# Substitutions in a minibinder directed at a PRC-barrel domain protein

The target is a PRC-barrel domain protein from Methanohalophilus.

Target sequence: MNGSAPKFLSASTIEKDKVEDLNGEDIGHIEELMIDLDFGTVAYAALSFKDKLFAVPWEALSLKEGEHRFVFHHDRSLLEESEGFDRDNWPLSNERKWLTDVYSKYGFAPYWEK

Starting minibinder: SDDELEDLLENLRRALRALARYFFNFDPEALARLLAAVRQALRRFEDEDDDDDDDYETYNYWFEFPFYDEDDGTMKKITFRIMMTKPKN

Backbone model:
Amino acid sequence: MNGSAPKFLSASTIEKDKVEDLNGEDIGHIEELMIDLDFGTVAYAALSFKDKLFAVPWEALSLKEGEHRFVFHHDRSLLEESEGFDRDNWPLSNERKWLTDVYSKYGFAPYWEK
Amino acid sequence: SDDELEDLLENLRRALRALARYFFNFDPEALARLLAAVRQALRRFEDEDDDDDDDYETYNYWFEFPFYDEDDGTMKKITFRIMMTKPKN
């Protein structure tokens, strides 16, 4: 029942929130948060890692309350083995198929599927 | 349609409230201004009459919104960008 293309609102701040791995080591920062306007949820974060952007499902991140920092809940090899994207070549589509691939890689069920 | 637009704005309000504990709290007036700006941007998107494009159109509407971060006492900016694709009918 998705008759129109997904609509996203990105939100970013000048001071980007840092991201650390499960060992507490910094791996990058959140470049933007992508809000899915059709479902009213955060679809993914654009994580800056080694000068590339990676779409990371919201469920793969947790906030360290009061610190403006996120924890990435997977091994960084998942990012290293993935193709990232550039800000000038943002992955957009008339469907959420590309996000299905992202969510599958992280082992999560997509939020837009029942 | 106006009903779809209001649904999208309500979804945005819900998402921002869920995110407020993470990196900012909007006071009611700032939130109202943000929603009005998004409404205008979305309305312009629906009013564009470019039906002859072959594929998908990527629309980017950009605006900045200042806010006060009470946790560290500084003024910060959030950049909002609406990123949409519109399939050709």

All structures and binding outcomes here are computational predictions, not assay results.

## 1. L12M/R81Q/M83V

When L12M/R81Q/M83V is applied, predicted contact with the target weakens, and the binder cannot be placed reliably. Originally, helix residue L12 meets target L9 and L37, while on the second strand R81 forms a salt bridge with target E32 and M83 lies against target M34 and W90. Losing the charge and shortening the methionine may both matter. The starting sequence remains the working design.

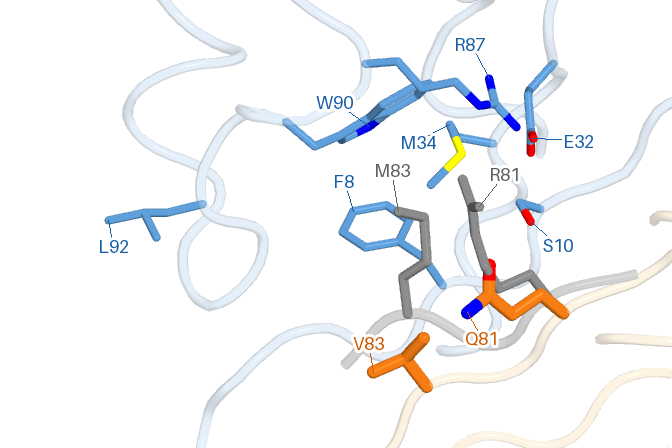
R81Q/M83V near target E32, M34 and W90, with old side chains gray, new ones orange and target residues blue. Each close-up shows one of several predicted models, with close polar atoms joined by dashes; a bond that most other predictions lack is treated as absent in the text.

## 2. L8R/N11S/K77R/R81M

Judged against the working design, the L8R/N11S/K77R/R81M variant's predicted hold is looser, with no dependable binding geometry. Binder L8 had touched target K7, L37 and D38, and N11 had hydrogen-bonded to the backbone of the latter two. Serine may be too short for that role, and methionine cannot replace the salt bridge of binder R81. The variant is discarded.

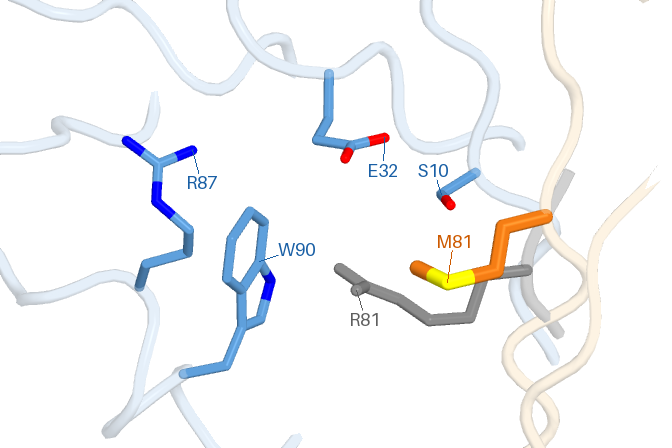
R81M beside target S10, E32, R87 and W90.

## 3. N11Q/I82M

Where N11Q/I82M is made, computed affinity slips and the binder's position is again uncertain. Glutamine retains the amide of binder N11 but extends it, possibly misaligning its bonds to the target backbone. Binder I82, which rested against target L9, changes too, so the cause is unresolved. Neither substitution is kept.

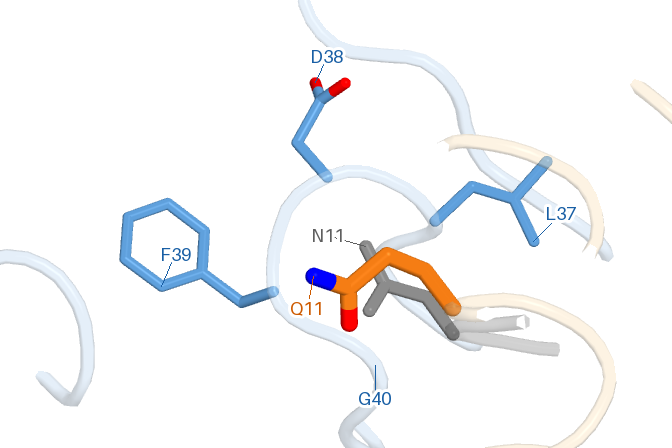
N11Q beside target L37, D38, F39 and G40.

## 4. I78H/I82L

With I78H/I82L, predicted contact strengthens. Binder H78 only grazes target S12 and T13, whereas isoleucine sat firmly against T13. Binder L82 preserves the contact with target L9, and T79 gains a backbone hydrogen bond to target S12. Leucine's different branching may seat the strand better, although the substitutions are not tested separately. Both enter the working design.

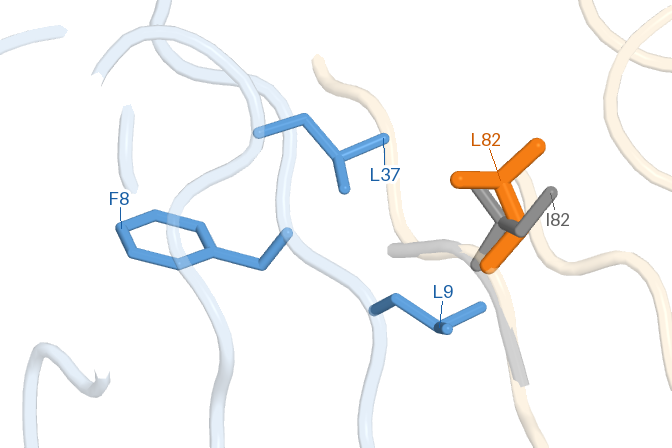
I82L beside target F8, L9 and L37.

## 5. L19Q/L82M

The L19Q/L82M variant has a looser modelled hold than the working design. Binder L19 touched target L33, I35 and V42, but glutamine keeps only V42. Since binder M82 still reaches target L9, a polar amide on this hydrophobic patch is the likelier cause. The variant is dropped.

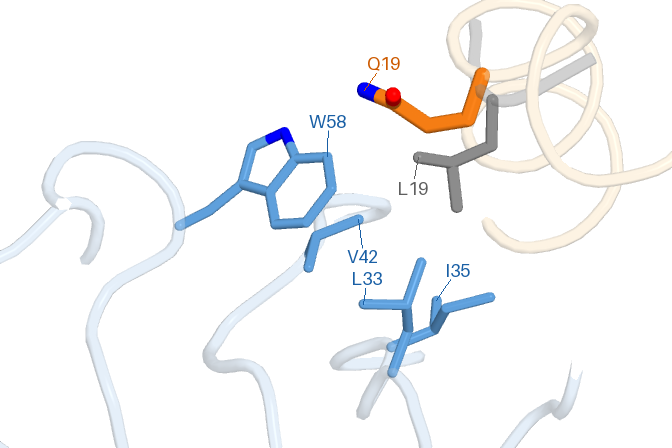
L19Q facing target L33, I35, V42 and W58.

## 6. F23K/K77T

Where F23K/K77T is made, predicted affinity is roughly preserved. Binder residue 23 gives up aromatic contact with target D17 and L33 for a salt bridge to D17, a hydrogen bond to the E15 backbone and contact with T13. Binder T77 only brushes the target, and T79 loses its recently gained bond. These effects may cancel, and the working design stands.

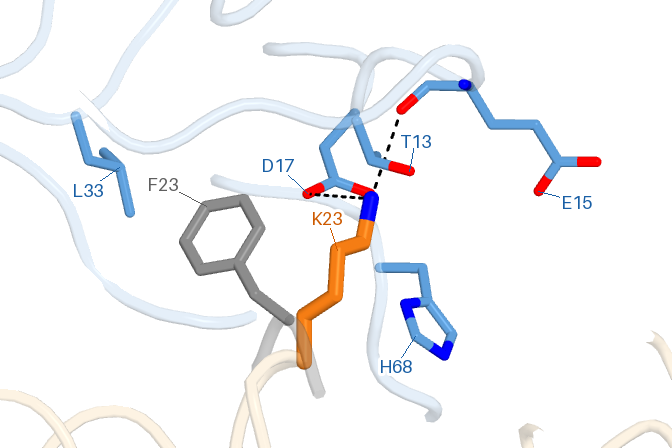
F23K near target T13, E15, D17 and L33.

## 7. A15L/D71N

When A15L/D71N is applied, contact is expected to strengthen. Alanine at binder position 15 touched target G40, whereas leucine reaches I35, T41 and V42. Binder residue 71 remains marginal but sheds a negative charge. Either change could outweigh the contacts lost by binder L8 and N11, and both are carried forward.

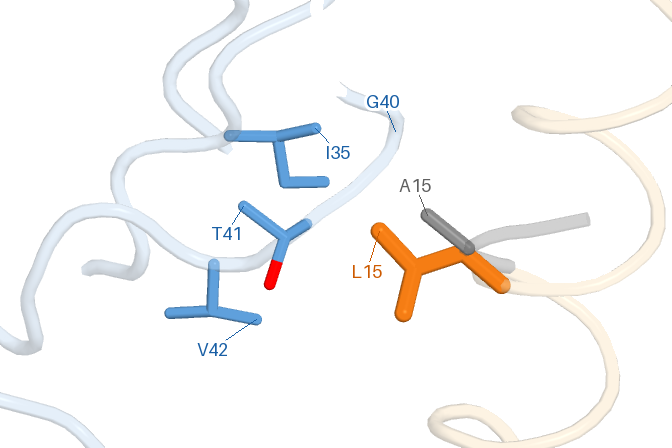
A15L among target I35, G40, T41 and V42.

## 8. E70K/N71I/H78M

Against the working design, the E70K/N71I/H78M variant's predicted hold is firmer. Two marginal polar residues become hydrophobic contacts, plausibly explaining the gain: binder I71 meets the target's G66–H68 loop, and M78 lies against target A11 and T13. Binder residue 70 has no lasting partner in either form. The binder also shifts, restoring the L8 and N11 contacts while drawing L19 off its patch. All three substitutions are retained.

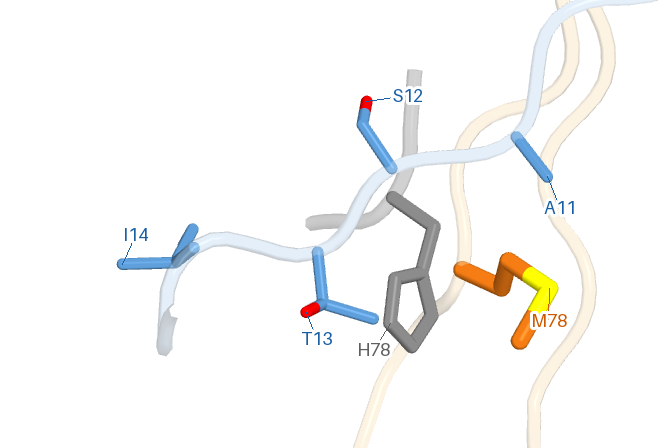
H78M beside target A11, S12, T13 and I14.

## 9. E4Y/F67L/M78A/M84W

With E4Y/F67L/M78A/M84W, computed affinity falls sharply. Binder Y4 gains hydrogen bonds to target K7 and D38, and W84 still touches K7. However, the smaller L67 and A78 both largely lose target T13, and A78 also loses target A11. Uncovering this stretch, or adding bulk at 84, may outweigh the new bonds. The variant is discarded.

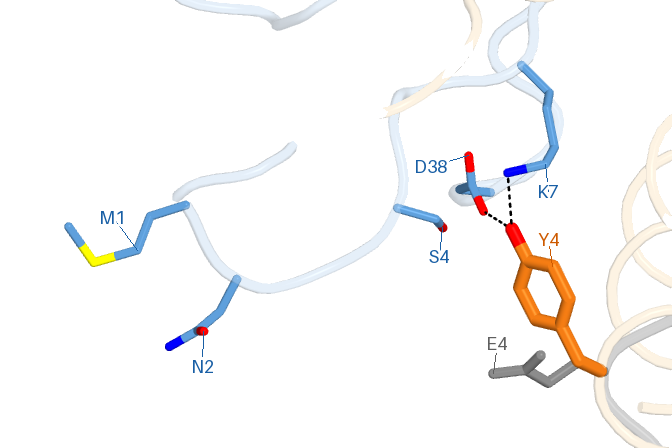
E4Y near target M1, K7 and D38.

## 10. F63Y/R81T/L82Y

When F63Y/R81T/L82Y is applied, predicted contact weakens greatly. Binder residue 63 loses a faint contact with target L9, while T81 keeps the backbone bond to target S10. Binder Y82 touches target K7 and L37 as well as L9, so lost contacts explain little; its large, polar-tipped ring may fit poorly. None is kept.

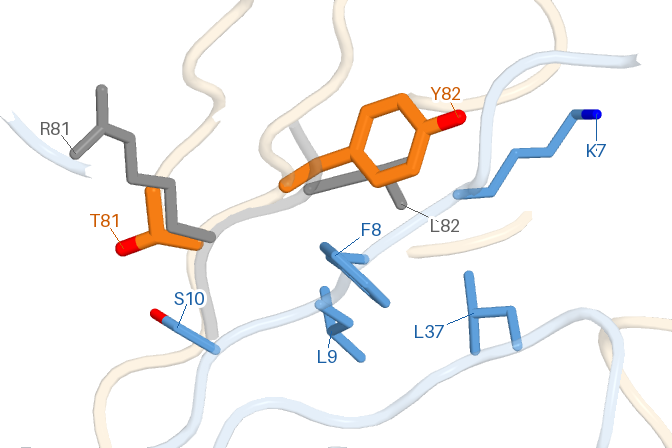
L82Y/R81T beside target K7, L9, S10 and L37.

## 11. L12F/L82M

The L12F/L82M variant's modelled hold is neither firmer nor looser. Binder F12 keeps target L9 and L37 as partners, and M82 keeps L9. This surface appears to tolerate some hydrophobic exchange, which suggests that methionine at 82 was not the main liability earlier. The working design is unchanged.

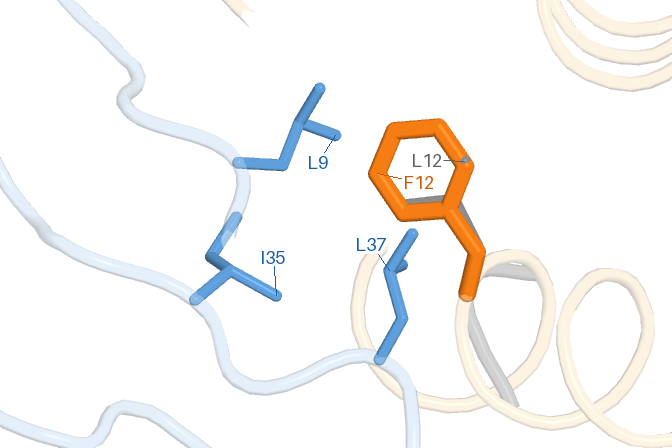
L12F facing target L9, I35 and L37.

## 12. L15A/F23R/F80L/M84L

Where L15A/F23R/F80L/M84L is made, predicted affinity climbs. Binder R23 loses target F70 but keeps L63 and forms a salt bridge with D17. Binder A15 retains target I35 though not T41, and L80 and L84 keep their predecessors' partners. Smaller side chains may let the surfaces settle together, since binder L19 regains target L33 and W58. The bridge cannot take sole credit, as the earlier lysine variant formed one without gain. All four are adopted.

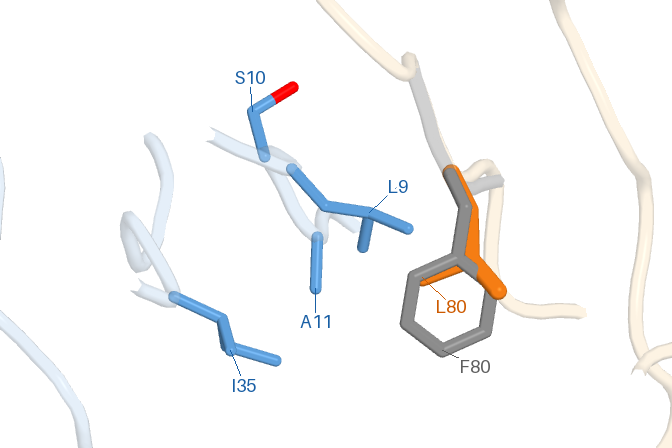
F80L beside target L9, S10, A11 and I35.

## 13. L12I/A15E/I71S/L82F

With L12I/A15E/I71S/L82F, predicted contact weakens severely, leaving no trustworthy arrangement. Glutamate puts a charge where binder A15 faced hydrophobic target I35, and serine removes the bulk that met the target's G66–H68 loop. Both other substitutions reshape side chains that rested on target L9. Any could contribute, and the variant is dropped.

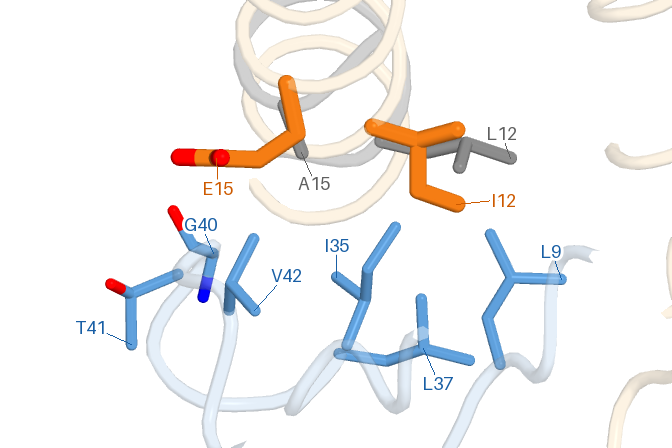
A15E/L12I near target L9, I35, L37 and V42.

## 14. F67Y/P87E

Judged against the working design, the F67Y/P87E variant's computed hold is about equal. Binder Y67 preserves the ring's contact with target T13, and E87 reaches target A5, where proline had no steady partner. These peripheral changes seem to add little, and neither is retained.

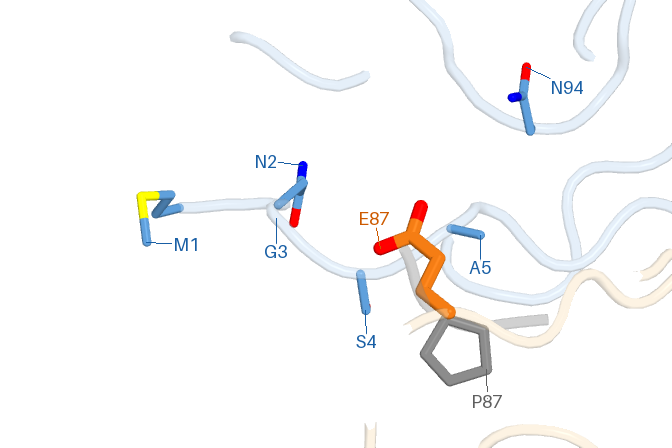
P87E near target residues M1 to A5 and N94.

## 15. L8E/N11D/Y22K/M78A

Where L8E/N11D/Y22K/M78A is made, predicted affinity drops steeply. Binder E8 forms a salt bridge with target K7 but loses L37 and sits near the like-charged D38. Binder D11 forfeits asparagine's backbone bonds, presumably because a carboxylate cannot donate them. Binder A78 again recedes from target A11 and T13, while residue 22 stays marginal. The variant is discarded.

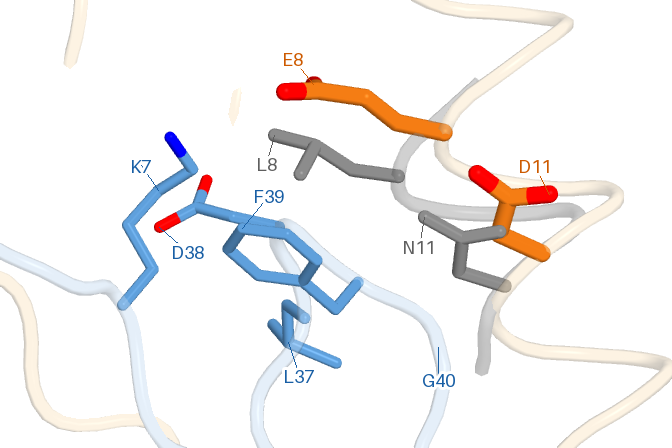
L8E/N11D beside target K7, L37, D38 and G40.

## 16. R23E/L84F

When R23E/L84F is applied, contact is predicted to weaken substantially. Binder E23 still touches target L63, but a like-charge pairing replaces the salt bridge with target D17. Repulsion is a plausible cause, although binder F84, still against target K7, may contribute. Neither is kept.

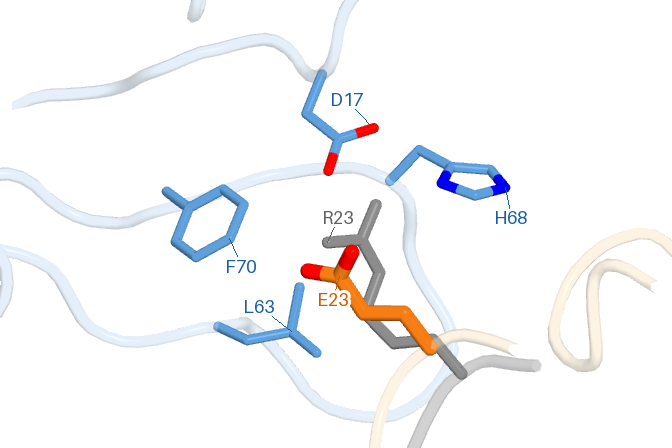
R23E near target D17, L63, H68 and F70.

## The final design and what the target favors

The best design is variant 12, which carries F23R/E70K/D71I/I78M/F80L/I82L/M84L and is predicted to bind far better than the start, with a confidently modelled interface.

Final sequence: SDDELEDLLENLRRALRALARYRFNFDPEALARLLAAVRQALRRFEDEDDDDDDDYETYNYWFEFPFYDKIDGTMKKMTLRLMLTKPKN

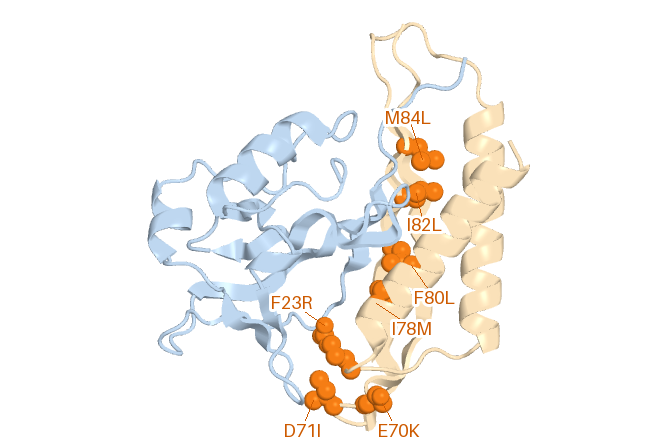
The final complex, with the target pale blue, the binder pale orange and side chains differing from the start as orange spheres.

The predictions favor a binder strand whose residues 79, 81 and 83 pair through their backbones with target S12, S10 and F8. Along it they favor medium-sized hydrophobic side chains: methionine at 78 over target A11 and T13, leucine at 80 and 82 against target L9, and leucine at 84 beside target K7.

On the binder's helix, they favor hydrophobic residues at 8, 12, 15 and 19, covering target L9, L33, I35, L37 and W58, with asparagine at 11 to bond with the backbone of target L37 and D38. Elsewhere on the binder, arginine at 23 suits target D17, an aromatic ring at 67 suits target T13, and isoleucine at 71 suits the target's G66–H68 loop.

The predictions disfavor acidic residues at binder positions 8, 11, 15 and 23, glutamine at 19, alanine at 78, aromatic rings at 82 and 84, and the replacements tried for R81. Because every variant combines substitutions, each of these preferences remains an inference.